The target is a tetratricopeptide repeat protein from Gammaproteobacteria, or possibly one domain of it. Its binding site spans several helices and mixes charged and polar side chains with aromatic rings.

Target sequence: MKNQQNIQDVMKDWESYTLRADELYHQQQYKSASKTFSKSVDLIEPWLERDEKDANKVMHLFVLSCHNTAHAFSQSGRSKEAEYYYSHAHFRLLSLISRPKRSARIMENALFELKTTLSQLKYFLMAMNKQQLAGNIQEESIRVLRQSYVNYVEDVFTV

The binder is a 64-residue minibinder with two helices, starting as: MDKEEIREILKELPPAMYVLRSLRIRAVSEDDPEEAYRAMIKLQDAEEELVEIGQELEAMLEEE

The predicted pose of the binder on its target:
Amino acid sequence: MKNQQNIQDVMKDWESYTLRADELYHQQQYKSASKTFSKSVDLIEPWLERDEKDANKVMHLFVLSCHNTAHAFSQSGRSKEAEYYYSHAHFRLLSLISRPKRSARIMENALFELKTTLSQLKYFLMAMNKQQLAGNIQEESIRVLRQSYVNYVEDVFTV
Amino acid sequence: MDKEEIREILKELPPAMYVLRSLRIRAVSEDDPEEAYRAMIKLQDAEEELVEIGQELEAMLEEE
Repeated sequence: MKNQQNIQDVMKDWESYTLRADELYHQQQYKSASKTFSKSVDLIEPWLERDEKDANKVMHLFVLSCHNTAHAFSQSGRSKEAEYYYSHAHFRLLSLISRPKRSARIMENALFELKTTLSQLKYFLMAMNKQQLAGNIQEESIRVLRQSYVNYVEDVFTV
Repeated sequence: MDKEEIREILKELPPAMYVLRSLRIRAVSEDDPEEAYRAMIKLQDAEEELVEIGQELEAMLEEE
């Protein structure tokens, strides 16, 4: 049974950890919540590379887990760890679209989520008085997105 | 217009954003995967609107 892992089983495990972490958060147990949310990240992250019909949901759950983990760390006064998870969400997805021969599904899904990962990372950095870093990240992200889109269009039209 | 009212609204945005994230978590529990995903996307979009509102309100404070 457990020797054949599939994405549906992983999503159920993800859900269980995430619901538990949310309960801990509402009980104001922020350290425990952040630890439990981070387990959800560990569960779903390996599945980001799969080009399956559930790729959009996998990316969404990964982003949600990272942002919940970051928020819980922030609530426990652990701002360095919060910054790491906001950054991880963003740069992990940015690396996905930078790969050669990516599928249209992965490209479109990642582009959709990258709006949110950039927005949330910038918002956190601005709150931490890191305005220049936020600006630098935005400029670099736009550069990578622009190049990745050009490469994607060229791949589609070169048969 | 009143800066005190703007500051009160800004204080309420971070808790509202987490409420939307907590609702997204509960949407994952829906039995229908496509309905769950659609709900999560709408809640994420709502959270992004709160970010934009916060940025606009902060800009209004700096103008005065």

All structures and binding outcomes here are computed, not measured. Each trial makes swaps in the binder, beginning from the best design so far.

What do R21K, R26Y and M40H do? Binder R21 hydrogen-bonds to target Q120 and the H67 backbone, R26 forms a salt bridge with target D22, and M40 rests on target H60.

Prediction: The variant ranks far lower than the start and is dropped. It cannot be placed reliably on the target. Losing both arginines' polar links may contribute.

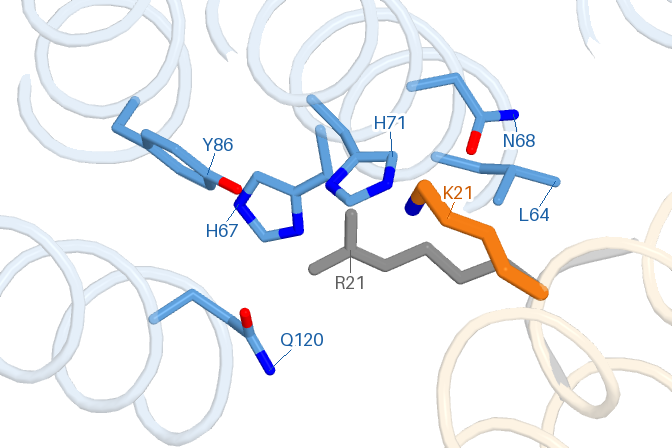
R21K overlaid on the earlier pose near target H67, N68 and Q120, with the old side chain gray, the new one orange and target residues blue. Only one of the repeated predictions is pictured each time, with dashes for its possible hydrogen bonds; the text follows the consensus of the predictions, so the two can differ.

How about R26E and V28R? Binder R26 pairs with target D22, while V28 lies against target W14 and E15.

Prediction: This scores below the start, which stays. No dependable pose emerges, but glutamate near the acidic target D22 could turn attraction into repulsion.

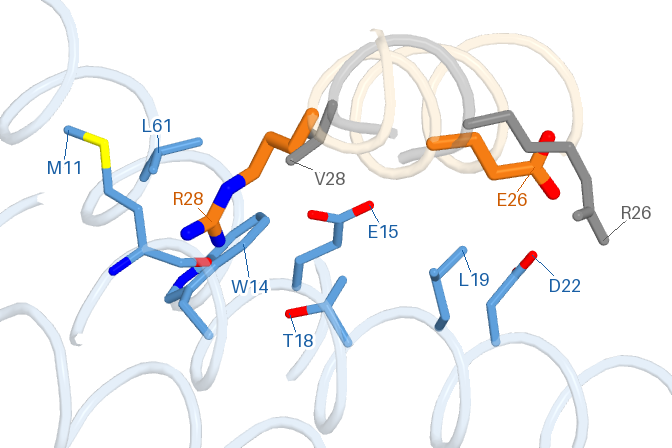
V28R and R26E overlaid on the earlier pose near target W14, E15 and D22.

What follows from I25L, V28I and E47L? Binder I25 touches target T18, L19, D22 and F37, V28 meets target W14 and E15, and E47 hydrogen-bonds to target Q120.

Prediction: The trial ranks lower and is set aside. Its binding geometry is uncertain, though leucine cannot supply glutamate's hydrogen bond.

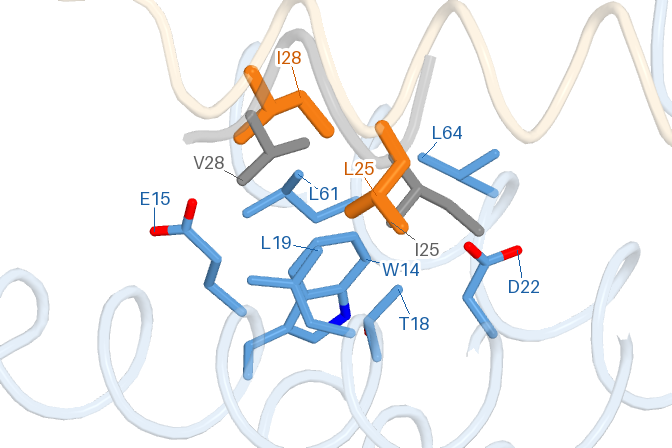
I25L and V28I beside target W14, T18, L19 and D22.

Where do R21Y, S29F, E35K and M40V lead? Binder R21 bonds to target H67 and Q120, S29 bonds to target E15, and M40 touches target H60. Binder E35 has no steady partner.

Prediction: The design scores far below the start and is discarded. Without a trustworthy pose, contacts cannot explain the fall.

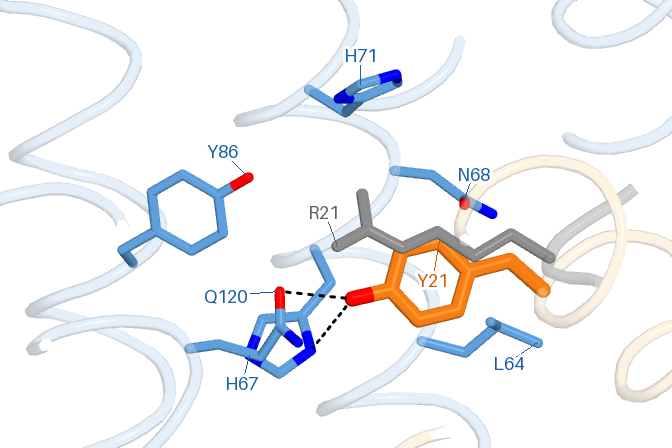
R21Y among target H67, N68, H71 and Q120.

What if the second helix takes Q55I and E58V? Neither original residue contacts the target steadily.

Prediction: The pair ranks higher and becomes the best design so far. Binder I55 packs against target K122, Y123 and M126, and V58 also reaches target M126. Together they probably extend the interface over a largely nonpolar patch.

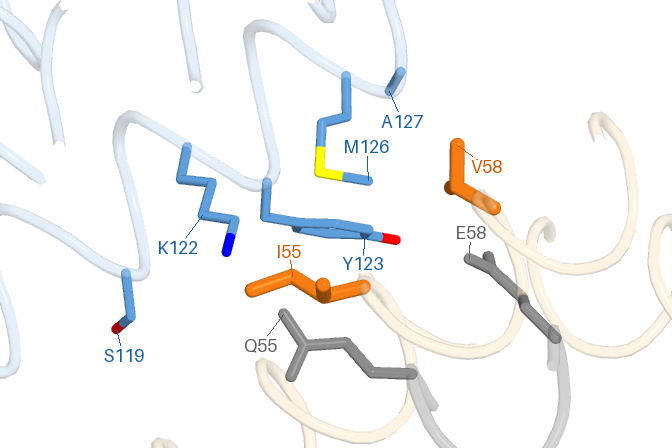
Q55I and E58V facing target K122, Y123 and M126.

How do P15E and E48T fare? Binder P15 has no regular contact, while E48 touches target K115 and hydrogen-bonds to target S119.

Prediction: They score above the best design so far, and both are kept. Binder E15 touches and hydrogen-bonds to target Y25. Binder T48 stays against target K115 and bonds to target T116. Either new bond could help.

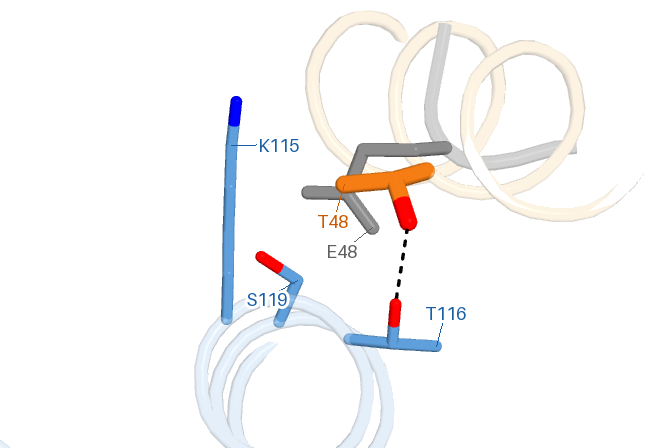
E48T beside target K115, T116 and S119.

What happens with Q44M and E62G? Binder Q44 hydrogen-bonds to target H60, E113 and T116 and touches target F112. Binder E62 only grazes target N129 and Q131.

Prediction: The variant ranks far lower and is dropped. Methionine touches the same partners without the hydrogen bonds, and glycine has no steady contact. Unsatisfied polar groups or a helix end loosened by glycine may be responsible.

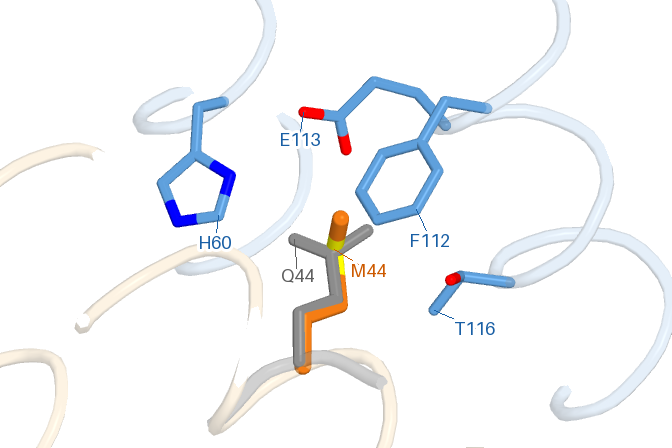
Q44M among target H60, F112, E113 and T116.

And R21Y with Q44A? Binder R21 now lies along target L64, H67 and N68, bonding to the last, while Q44 bonds to target H60, E113 and T116.

Prediction: This scores below the best design so far, which stands. Binder Y21 meets target H67 and H71 and bonds to target Q120, but A44 scarcely reaches target H60 and F112. Some first-helix packing also disappears, so the cause is unclear.

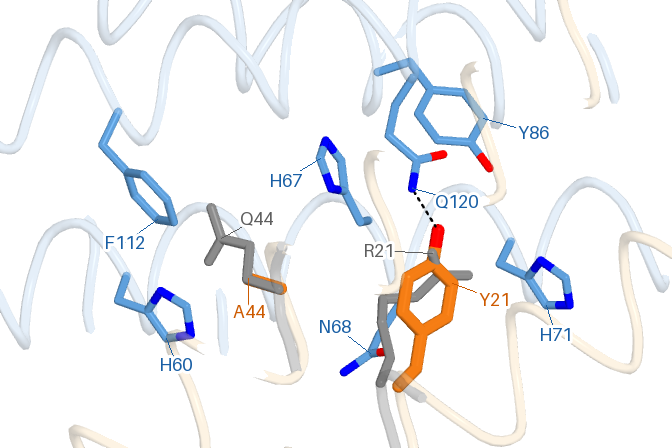
R21Y and Q44A with target H60, H67, H71, F112 and Q120.

What comes of I41T and Q44Y? Both original residues touch target F112, and binder Q44 also bonds to target H60, E113 and T116.

Prediction: The pair ranks lower and is not kept. Binder T41 loses its contact. Binder Y44 reaches as far as target V63 but bonds only to target E113, suggesting that added bulk does not repay the losses.

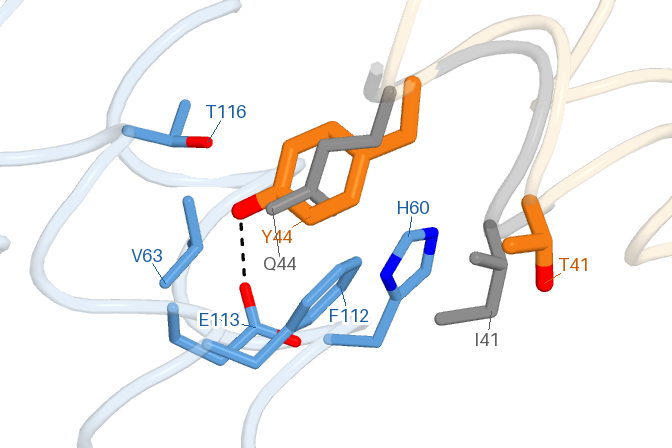
Q44Y and I41T near target H60, V63, F112 and E113.

How do Y18M and G54F compare? Binder Y18 hydrogen-bonds to target D22 and nestles among target Y25, F37 and H71. Binder G54 just brushes target Y123.

Prediction: The result ranks lower, so neither swap stays. Binder F54 gains packing against target Y123, but M18 loses target D22 and F37. Removing tyrosine's ring and hydroxyl plausibly outweighs the gain.

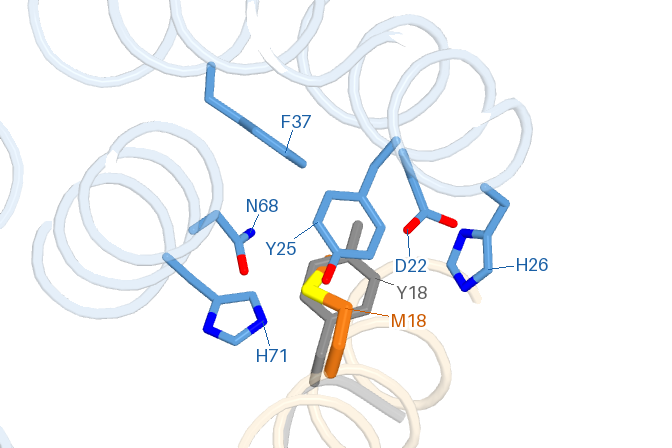
Y18M among target D22, Y25, F37 and H71.

What about R21F and D45E? Binder R21 contacts target L64, H67 and N68, while D45 hardly reaches target F112.

Prediction: This ranks higher and becomes the best design so far. Binder F21 lies against target H67 and H71, and E45 against target F112. Ring packing on the histidines and glutamate's longer reach may compensate for lost hydrogen bonds to target N68 and Q120.

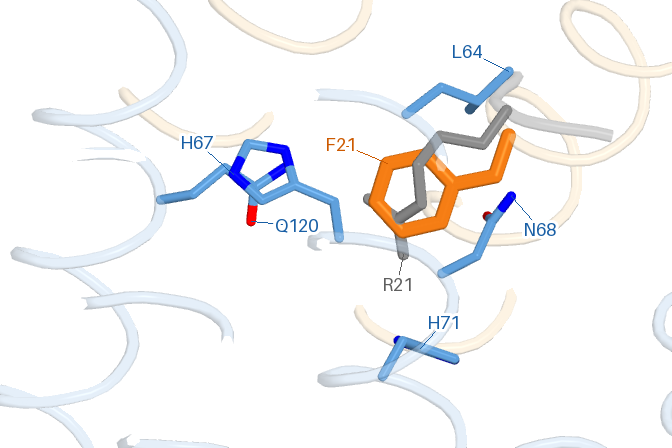
R21F beside target L64, H67, N68 and H71.

What do E15M, I25V and S29A bring? Binder E15 bonds to target Y25, I25 touches target T18, D22 and F37, and S29 currently lacks a steady partner.

Prediction: The trial scores far below the best design so far and is discarded. Binder M15 loses the bond, V25 trades target F37 for L19, and A29 also touches target L19. The missing bond and valine's shorter reach are possible causes.

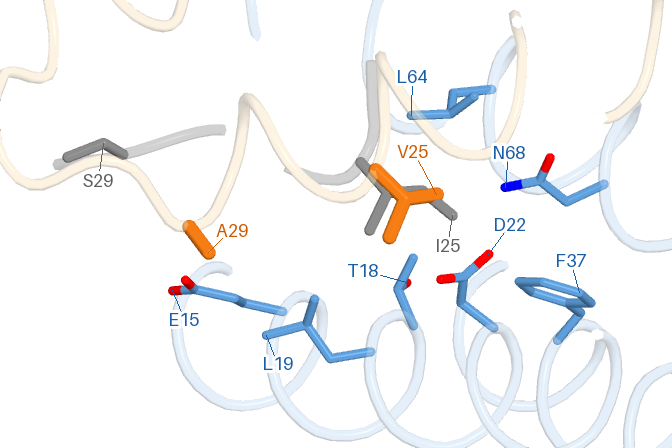
I25V and S29A near target T18, L19, D22 and F37.

Where do L10N, Y18L, V28L and E30Q land? Binder L10 touches target Y123, Y18 bonds to target D22 among aromatic rings, and V28 meets target W14 and L61. Binder E30 has no stable contact.

Prediction: They rank far lower, and none is kept. Binder L18 loses target D22 and F37, N10 only skims target Y123, and L28 exchanges target L61 for E15. The losses at position 18 echo Y18M, though the other swaps may share the cost.

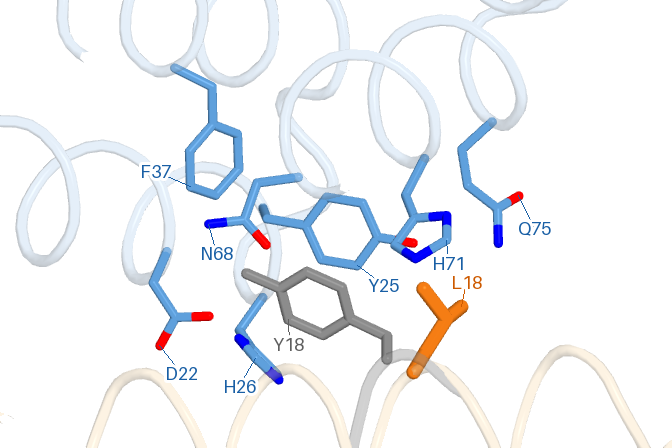
Y18L among target D22, Y25, F37 and H71.

What changes with L10Y and Y18H? Binder L10 rests on target Y123, and Y18 contacts target D22, Y25, F37 and H71.

Prediction: The design scores far below the best design so far and is dropped. Binder Y10 retains its partner, but H18 touches and bonds to target Y25 alone. Histidine may be too short to span this pocket.

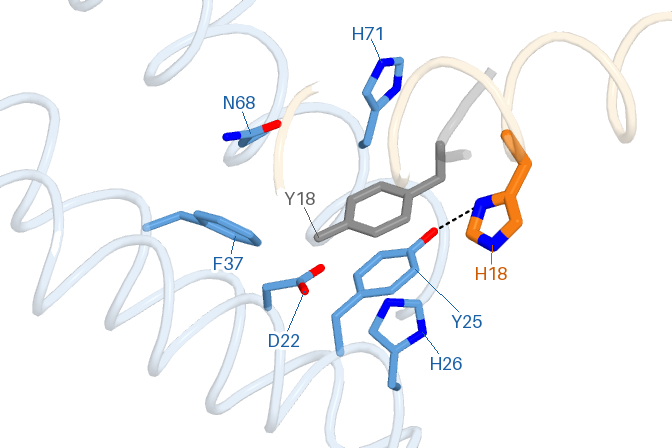
Y18H beside target D22, Y25, F37 and H71.

How do V28T, S29L and V51A turn out? Binder V28 touches target W14 and L61, S29 has no steady contact, and V51 meets target S119, Q120 and Y123.

Prediction: The variant ranks higher, and all three swaps carry forward. Binder T28 keeps its partners, L29 gains target E15 and L19, and A51 gives up target Y123. Leucine's added packing is a plausible contributor, although it is not tested alone.

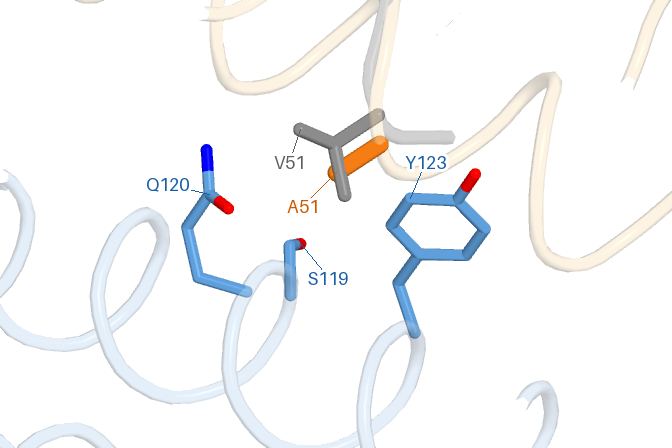
V51A facing target S119, Q120 and Y123.

What is the effect of F21S and A51N? Binder F21 lies on target H67 and H71, and A51 on target S119 and Q120.

Prediction: The pair ranks about level with the best design so far, which stays. Binder S21 hydrogen-bonds to target N68, and N51 to target S119. These bonds may offset the lost ring packing.

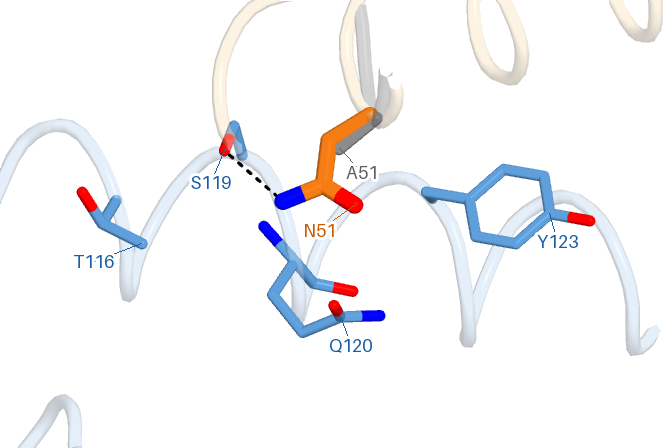
A51N near target T116, S119 and Q120.

What results from P14N, S22M, M40V and I41T? Binder P14 grazes target H71, Q75 and Y123, and S22 bonds to target D22. Binder M40 and I41 touch target H60 and F112, respectively.

Prediction: This scores above the best design so far and replaces it. Binder N14 bonds to target Y123, M22 packs against target D22, and V40 and T41 keep their partners. Binder R24 also gains a salt bridge with target E113. The new polar links may help, but no single swap can be credited.

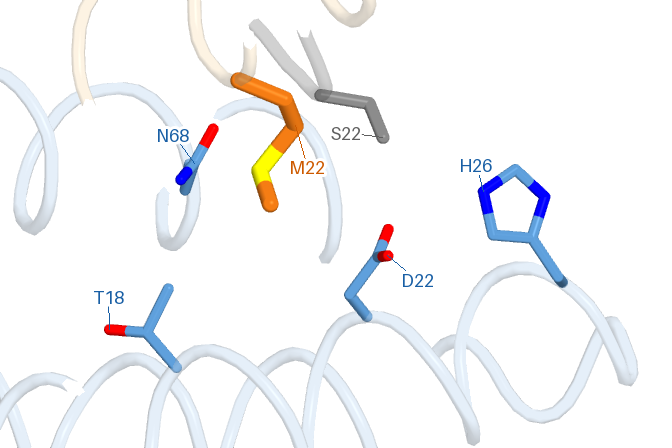
S22M beside target T18, D22, H26 and N68.

How does Q44A fare alongside A46G? Binder Q44 touches target F112 and T116 and bonds to target E113, while A46 has no regular contact.

Prediction: The ranking is essentially unchanged, and the swaps are not adopted. Binder A44 retains only target F112, and G46 gains nothing. Glutamine therefore seems dispensable in this version of the binder.

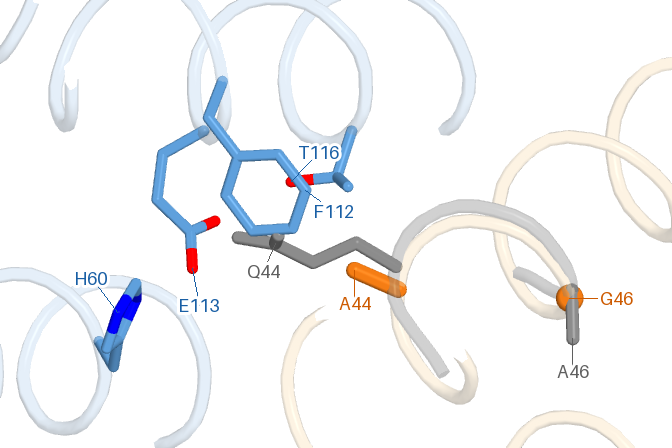
Q44A and A46G with target H60, F112, E113 and T116.

What of E30M, L43I and E63R? Binder E30, in a loop, brushes target K57, and the other two have no steady partners.

Prediction: The variant scores about even with the best design so far, which is retained. None of the new side chains engages the target steadily, which probably explains the tie.

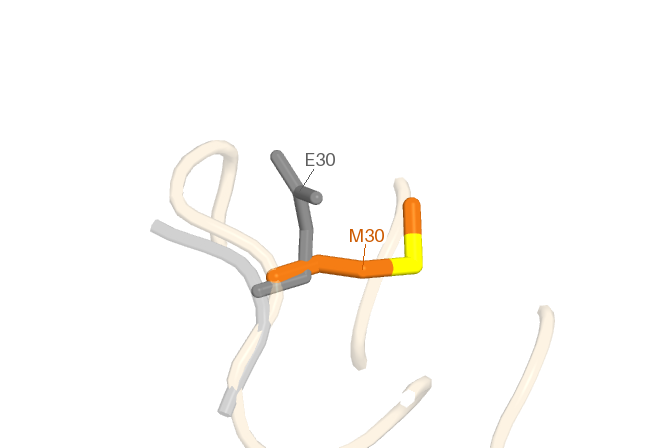
E30M, with no target residue close enough to be drawn.

The overall best design carries P14N, P15E, R21F, S22M, V28T, S29L, M40V, I41T, D45E, E48T, V51A, Q55I and E58V. It ranks far higher than the start, and its interface is predicted with confidence.

Its sequence is: MDKEEIREILKELNEAMYVLFMLRIRATLEDDPEEAYRAVTKLQEAETELAEIGIELVAMLEEE

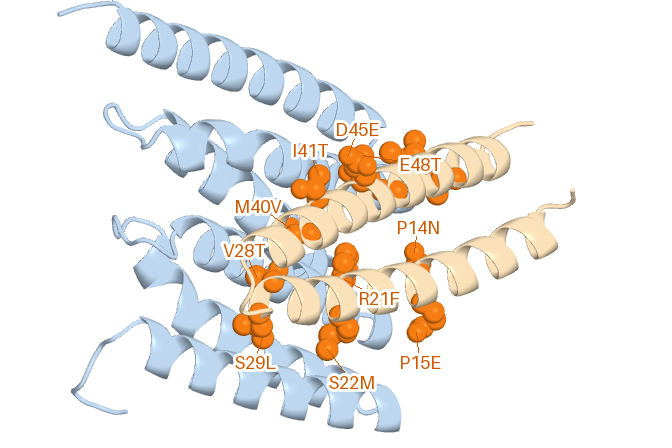
The whole final complex, with the target pale blue, the binder pale orange and side chains that differ from the start as orange spheres.

On the binder's first helix, the predictions favor tyrosine at position 18, bonding to target D22 while packing among target Y25, F37 and H71. They also favor hydrogen-bonding side chains at 14 and 15, toward target Y123 and Y25, and nonpolar ones at 10, 22, 25 and 29. Phenylalanine at 21 suits target L64 and H67, although serine there ties when paired with A51N. Binder R24 supplies a salt bridge to target E113.

On the second helix, they favor branched nonpolar residues at 55 and 58, over the patch around target M126. Modest side chains suffice at 40, 41 and 51. Position 44 accepts glutamine or, in the best design, alanine.

The predictions argue against replacing binder Y18 or I25, putting methionine or tyrosine at 44, and removing binder R26 near the acidic target D22. Every trial combines swaps, so each preference is an inference from those combinations.